Researcher: The target is a methylase from Pseudomonadota: MHQEKPYSQACENNKPFILEKLSLVFNTPGTILEVGTGTGQHAVHFARHLPHLTWQPSDHPDNYQLCRPWLEDTGLTNILAPVPLNVVDTEWPIPDIQGAFSANTAHIMAWEEVVAMFSGLAQRLREGQAFCLYGPFNYNGTWTSESNRQFDQYLRARNAHMGIRHIEDMHDMAARIGLVLESDFDMPANNRLLVWRKR

The starting minibinder is: QNKPYLPEIIEYLEKIIDLLEKDYAKDAVGQELAVGLKADLPALRAGKGYEEFERLFPLEKIKNMYDDLKAEAKEMR

Predicted starting complex, target first:
């Protein structure tokens, strides 16, 4: 059983709290793009509990199939087949979308890829539509906990392009491309859910 | 080529992972760090990649990681 479905304990831990915020932000029918679907645990959970949404899973071309065992086991009709998405590509193989969500991606992507993700979303979202981004962030030039500091240092040691992003840099980058930080929700476990609104 | 710090690096990585899984069980970033360190261990135990790993994470840095995380864990209680 476990060998057939990939597993993320992080998804199980955070999904109820993320769901509460997504229900407030994505409160009208529409298709939501998930950037970096991973195991698929979020996609299944959110599609099941937010039936007014159609969920579009996506991940890097090398990994987008990983979530299929979770998706196929559900019986849900509001989840689309996962698509390969490299955010740096000019063309994204997705339908028209009305919102987007990503969890634990901004600290893994190179900064240039974070910019490409935001730019690509800004081109595809209409005025008033939202992008929700979940994960850890740095504030006022520093880490918010020792575990964040150690994780950031671990990431940077493995790949100099990775790391926990500074909220101020995110805000400045997003504003230049038409995404305004509307909300910064404090989440359990020292994480944030950021709501970026297309203007 | 000798791997003089490998046994102690493995020992401390295992201590860090245990600390993270137990005292940081509800800390999302702590769990991501634990996953990353656990993924590093099989190659190190097989004696592969030691020189690159030790360059990035010298023994003293690993010991400091453990000490600092342990100190935070005590404050969380």
């Amino acid at each position: 059983m476990h060998q057939e479905k990939p597993y993320s304990q992080a998804c199980e831990n955070n999904k109820p709290f993320i769901l509460e915020k997504l229900s407030l932000v994505f409160n009208t029918p529409g298709t939501i793009l998930e950037v970096g679907t991973g195991t698929g645990q979020h996609a299944v959970h959110f599609a099941r509990h937010l039936p007014h949404l159609t969920w579009q899973p996506s991940d890097h071309p090398d990994n987008y199939q990983l979530c299929r065992p979770w998706l196929e086991d559900t019986g849900l009709t509001n989840i689309l087949a996962p698509v390969p998405l490299n955010v740096v590509d000019t063309e994204w193989p997705i339908p028209d979308i009305q919102g987007a969500f990503s969890a634990n991606t901004a600290h893994i992507m190179a900064w240039e890829e974070v910019v490409a993700m935001f730019s690509g979303l800004a081109q595809r979202l209409r005025e008033g539509q939202a992008f929700c981004l979940y994960g850890p962030f740095n504030y006022n030039g520093t880490w918010t906990s020792e575990s964040n500091r150690q994780f950031d240092q671990y990431l940077r040691a493995r790949n100099a392009h990775m790391g926990i992003r500074h909220i101020e840099d995110m805000h400045d980058m997003a504003a230049r491309i038409g995404l305004v930080l509307e909300s910064d929700f404090d989440m359990p476990a020292n994480n944030r859910l950021l709501v970026w609104r297309k203007r | 080529q000798n791997k003089p710090y490998l046994p102690e690096i493995i020992e401390y990585l295992e201590k860090i992972i245990d600390l993270l899984e137990k005292d940081y069980a509800k800390d999302a970033v702590g769990q991501e760090l634990a996953v990353g360190l656990k993924a590093d261990l099989p190659a190190l135990r097989a004696g592969k990649g030691y020189e690159e790993f030790e360059r990035l994470f010298p023994l003293e840095k690993i010991k400091n990681m453990y000490d600092d995380l342990k100190a935070e864990a005590k404050e969380m209680r």

Modeller: All structures and binding outcomes here are computed, not measured.

Researcher: Binder L69, in helix 4, rests against target E146, S147 and Q150. Does L69Y do anything to binding?

Modeller: Yes, it greatly weakens predicted binding. No reliable pose emerges, but tyrosine may be too bulky here.

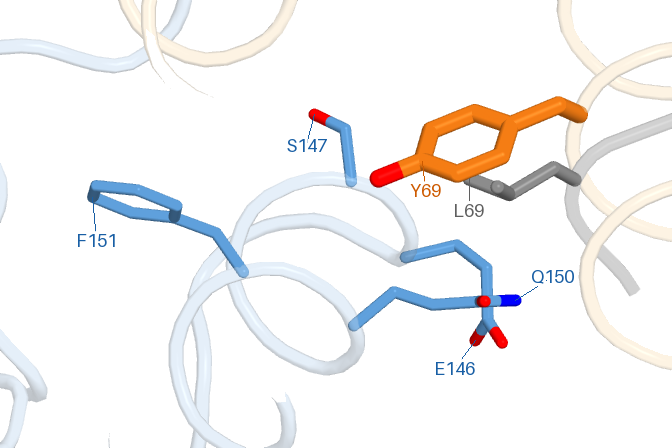
L69Y beside target E146, S147 and Q150, with the old side chain gray, the new one orange and target residues blue. In every panel, a dashed line is a polar contact in that particular model; a bond that most other predictions lack is treated as absent in the text.

Researcher: Binder Y24 touches target S147, while binder E32 hydrogen-bonds to target H107 and touches F151. Is binding better after Y24D with E32F?

Modeller: No, it's predicted to be far worse, with no dependable pose. Losing either the aromatic contact or the hydrogen bond could be responsible.

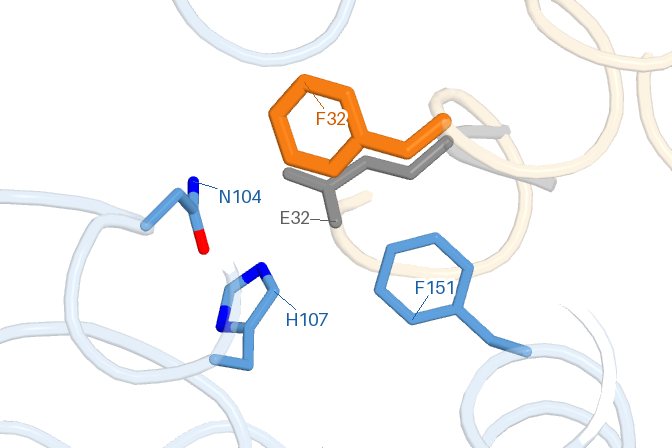
E32F beside target N104, H107 and F151.

Researcher: The binder's loop residue D27 hydrogen-bonds to target S147, and its G36 backbone, in helix 2, to target Y154. Which way does affinity move with D27N and G36F?

Modeller: Upward, in the prediction, so this becomes the parent sequence. N27 only grazes the target, but F36 nestles against target I108, F151, Y154 and L155. Binder A25 also gains a backbone hydrogen bond to target N13. Covering that hydrophobic patch plausibly helps, though neither replacement is tested alone.

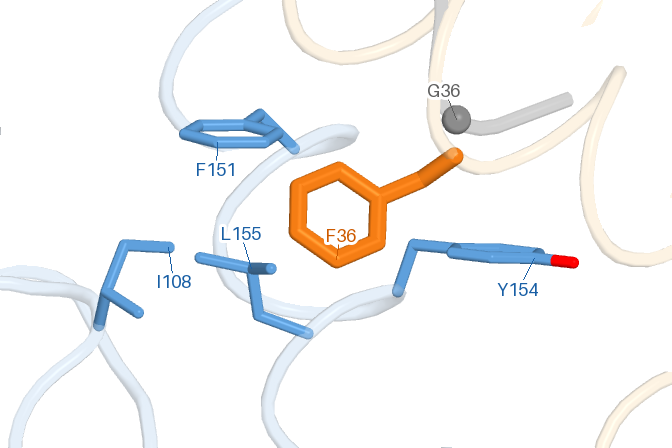
G36F beside target I108, F151, Y154 and L155.

Researcher: Binder L56, in helix 3, touches target A157, and binder M65, in helix 4, touches target Q150. Verdict on L56W with M65S?

Modeller: Detrimental, as modelled. W56 still meets A157, and S65 hydrogen-bonds to Q150. That bond may not repay the loss of methionine's packing, or tryptophan may fit poorly.

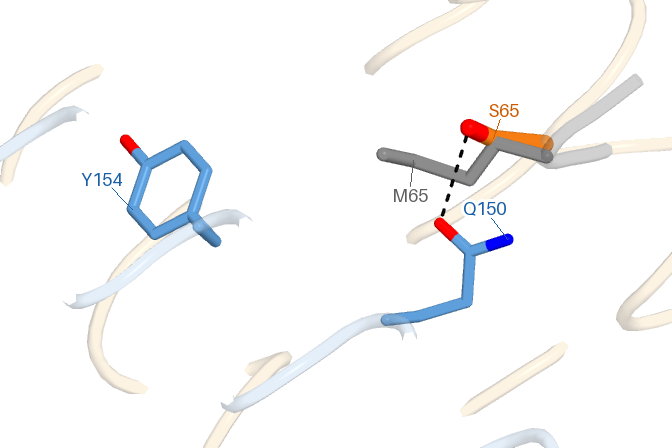
M65S beside target Q150 and Y154.

Researcher: Binder loop residue F57 lies against target Y154 and A157, and binder L69 against target S147 and Q150. Do F57V and L69V affect binding?

Modeller: Yes, they're predicted to weaken it. V57 touches target Y154 and R158, V69 loses steady contact, and binder E72 loses its hydrogen bond to the target's E146 backbone. Despite new contacts elsewhere, the valines seem too short.

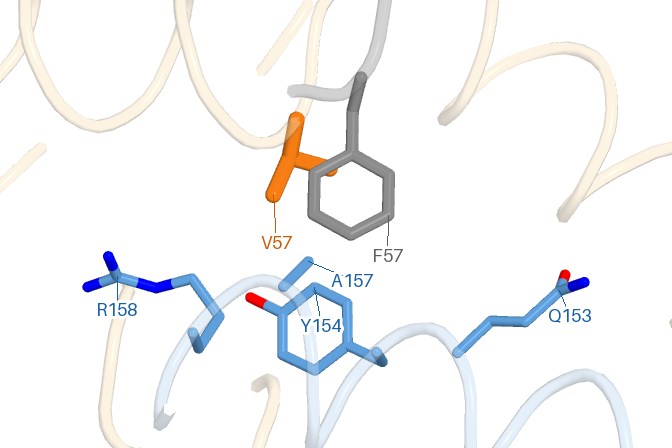
F57V beside target Y154, A157 and R158.

Researcher: In helix 2, binder V29 contacts target P136, N148 and F151, and binder L33 contacts target Q150, F151 and Y154. Is binding better after V29S and L33M?

Modeller: No, it's computed to be worse. S29 hydrogen-bonds to N148 but leaves P136, and M33 leaves Y154. Nonpolar fit probably matters more here than an added polar bond.

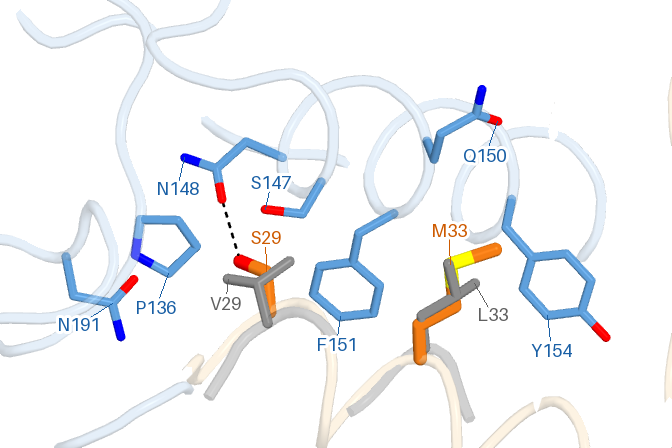
V29S and L33M beside target P136, N148, F151 and Y154.

Researcher: Binder D40, in helix 2, hydrogen-bonds to target Y154 and forms a salt bridge with R158. Binder F57 also leans on Y154. Where does affinity go with D40L and F57L?

Modeller: Predicted affinity drops sharply, and the pose is uncertain. Both replacements could disturb the grip around Y154, and this step can't separate them.

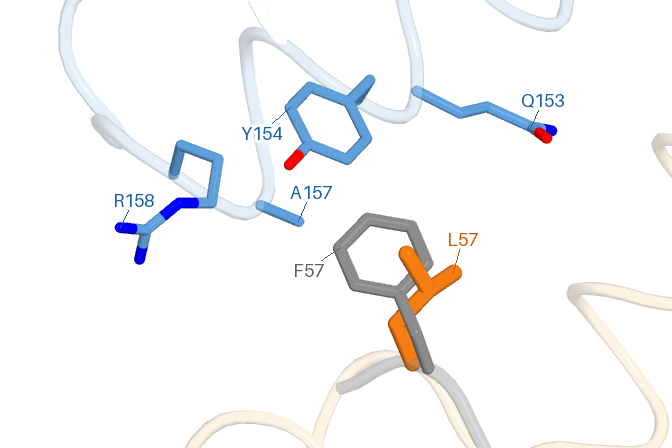
F57L, with the variant laid onto the earlier design's pose, beside target Y154, A157 and R158.

Researcher: Verdict on D40L alone, at that same contact with target Y154 and R158?

Modeller: Strongly detrimental in the prediction, again without a trustworthy pose. Leucine can form neither the hydrogen bond nor the salt bridge, which likely explains why it suffices for a large loss.

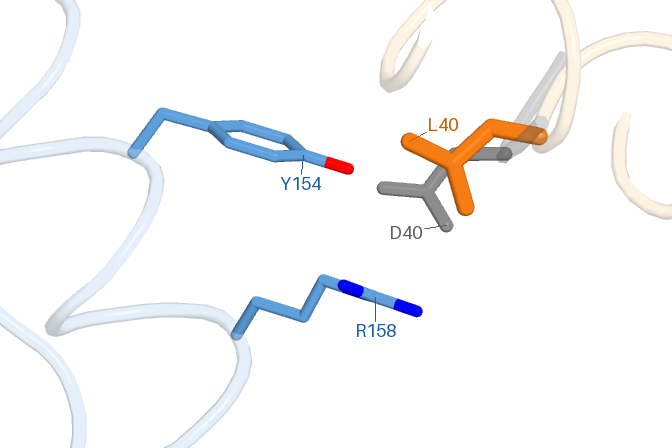
D40L beside target Y154 and R158.

Researcher: Binder L33 sits against target Q150, F151 and Y154. Binder E72, in helix 4, hydrogen-bonds to the target backbone at E146 and S147, and to the S147 side chain. Do L33I and E72K change binding?

Modeller: Yes, expected binding is much weaker, with no settled pose. Lysine can't accept hydrogen bonds as glutamate does, and beta-branched isoleucine may fit badly. Either could be responsible.

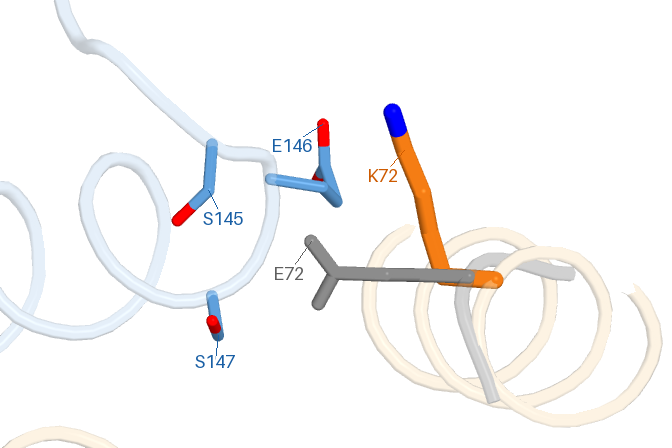
E72K, with the variant laid onto the earlier design's pose, beside target S145, E146 and S147.

Researcher: Binder E32 bonds to target H107 and, like binder L33, touches target F151. Is binding better after E32Y and L33P?

Modeller: No, far worse as modelled, and the binder can't be placed reliably. Proline probably distorts helix 2, while tyrosine may forfeit the H107 bond.

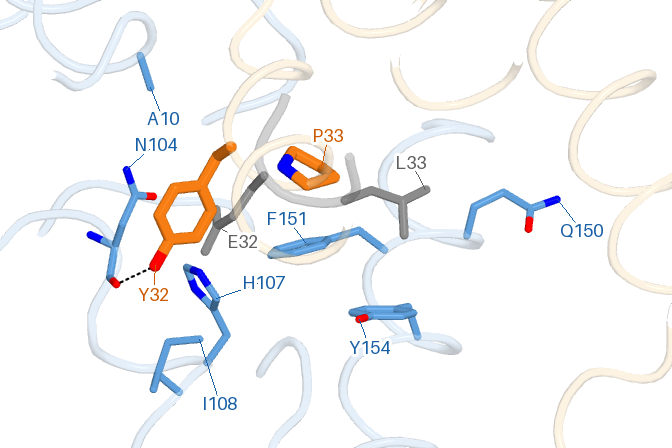
E32Y and L33P beside target H107, F151 and Y154.

Researcher: Binder F57 covers target Y154 and A157, and binder M65 meets target Q150. Which way does affinity move with F57M and M65H?

Modeller: Steeply downward, by prediction. Without a credible pose, I can only suggest that losing the phenyl ring, adding a polar histidine, or both, spoils the packing.

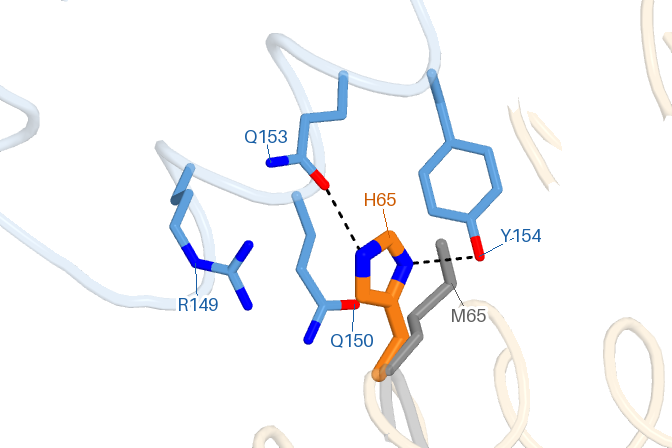
M65H beside target R149, Q150, Q153 and Y154.

Researcher: Binder A28, early in helix 2, only brushes target A189 and N191. Verdict on A28D?

Modeller: Highly beneficial in the prediction, and it joins the parent sequence. D28 hydrogen-bonds to target N14, Y134 and N191 and rests against A10. The carboxylate apparently satisfies a cluster of hydrogen-bond donors that alanine can't use.

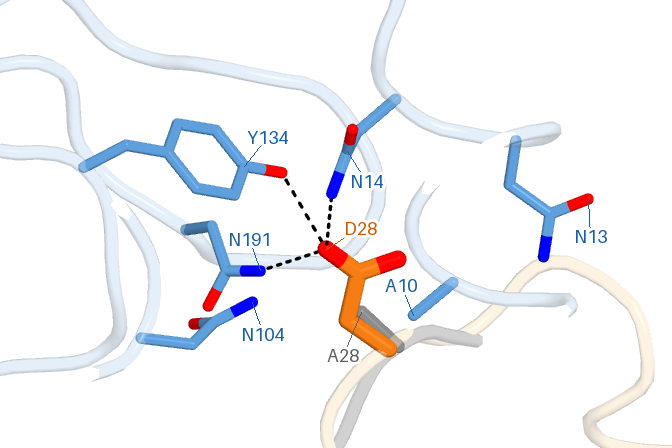
A28D beside target A10, N14, Y134 and N191.

Researcher: Binder L69 still touches target S147 and Q150. Does L69I do anything to binding?

Modeller: Yes, it weakens computed binding. I69 keeps only Q150, and binder V29 also loses target S147. Together with the tyrosine and valine variants, this suggests that leucine's particular shape matters.

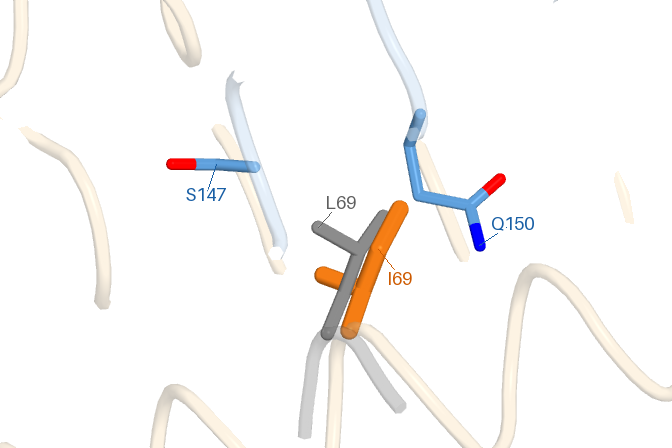
L69I beside target S147 and Q150.

Researcher: In this parent sequence, binder F53 in helix 3 touches target Y154, and binder F57 touches target Y154, A157 and R158. Is binding better after F53E and F57S?

Modeller: No, it's predicted to be much worse. E53 just skims A157, and S57 makes no lasting contact. The polar pair probably strips hydrophobic cover from Y154.

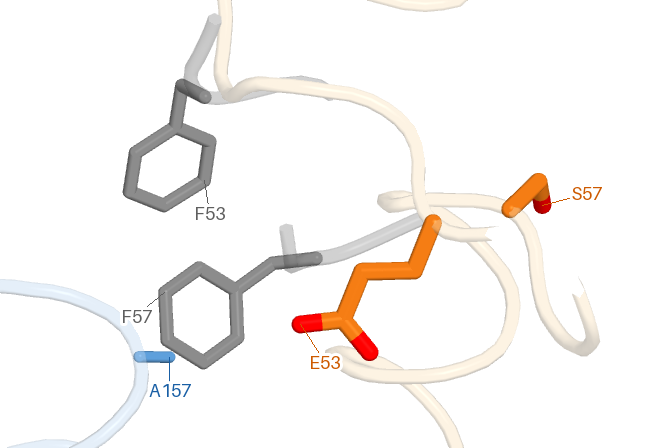
F57S and F53E near target A157, with the old binder laid onto the new pose.

Researcher: In helix 2, binder Q31 lightly touches target Q9, and binder L37 presses on target Y154. Where does affinity go with Q31D and L37P?

Modeller: Far down, as computed, leaving no reliable pose. A mid-helix proline is the likelier cause, but Q31D isn't tested separately.

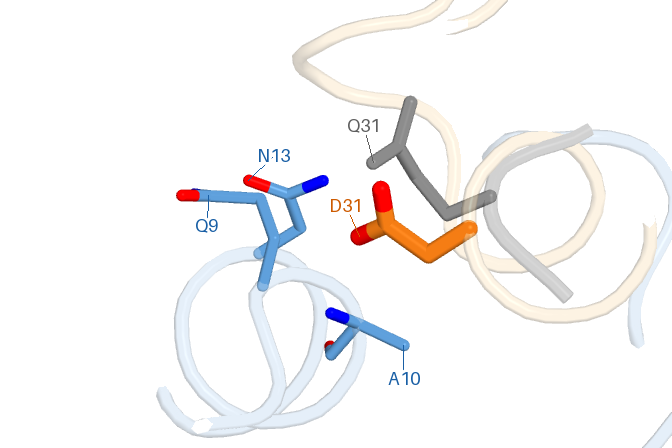
Q31D beside target Q9, A10 and N13.

Researcher: Binder D28 bonds to target N14, Y134 and N191. Binder D68, in helix 4, forms a salt bridge with target R149 but lies near the target's negatively charged E146. Verdict on D28F with D68H?

Modeller: Very detrimental, by prediction. F28 touches target A10 and N104 without those hydrogen bonds, and H68 touches E146 without the salt bridge. The A28D result suggests that the lost hydrogen bonds matter, though H68 may contribute.

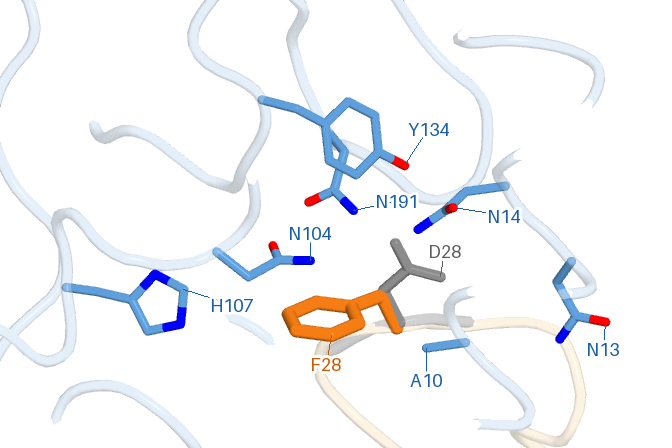
D28F beside target A10, N14, N104, Y134 and N191.

Researcher: Binder P42, in helix 2, has no consistent target contact, while binder D68 sits by target E146 and R149. Do P42D and D68A affect binding?

Modeller: Yes, they strengthen predicted binding, and both are kept. D42 stays off the interface, and A68 rests against target E146 and Q150. Relieving charge repulsion may outweigh losing the salt bridge, or removing proline may steady the helix. The contacts can't decide between them.

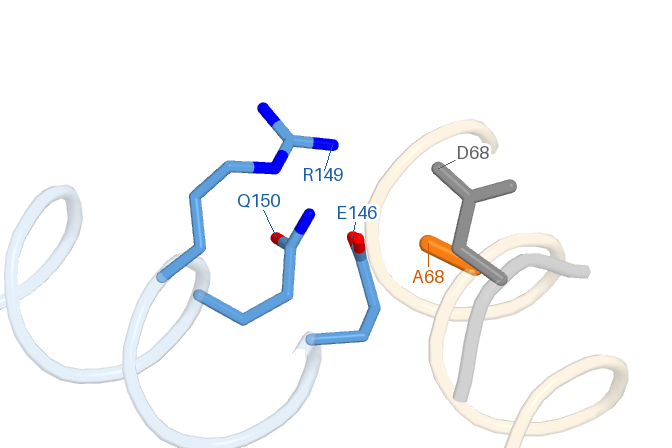
D68A beside target E146, R149 and Q150.

Researcher: Which design ranks best overall?

Modeller: The one carrying D27N, A28D, G36F, P42D and D68A. Its interface is confidently modelled, and its predicted binding is far better than at the start: QNKPYLPEIIEYLEKIIDLLEKDYAKNDVGQELAVFLKADLDALRAGKGYEEFERLFPLEKIKNMYDALKAEAKEMR

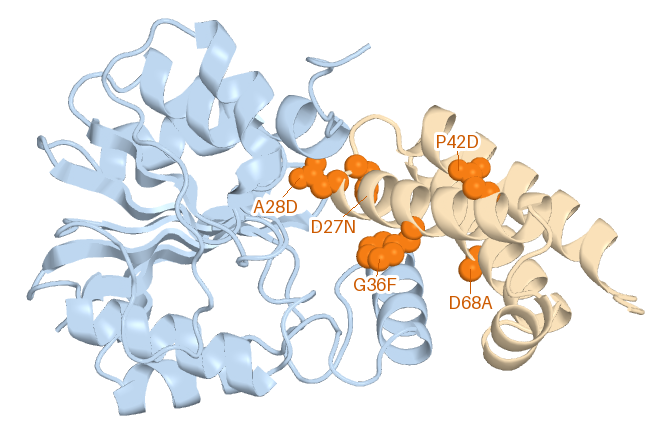
The final complex, with the target pale blue, the binder pale orange and side chains that differ from the start as orange spheres.

Researcher: What does this target want from a binder?

Modeller: The predictions favor hydrophobic cover over target F151 and Y154, supplied by binder V29, L33, F36, L37 and F57, with M65 and L69 alongside at target Q150. Around that core they favor well-placed binder carboxylates: D28 at target N14, Y134 and N191, and D40 at target Y154 and R158. Binder E32 at target H107 and binder E72 at the target's E146 and S147 backbone also look useful, though their evidence comes from paired replacements. A small neutral residue may suit binder position 68, beside the target's acidic E146.

They disfavor removing those anchoring carboxylates, shrinking the hydrophobic side chains or making them polar, reshaping binder L69, and putting proline into the contacting stretch of helix 2.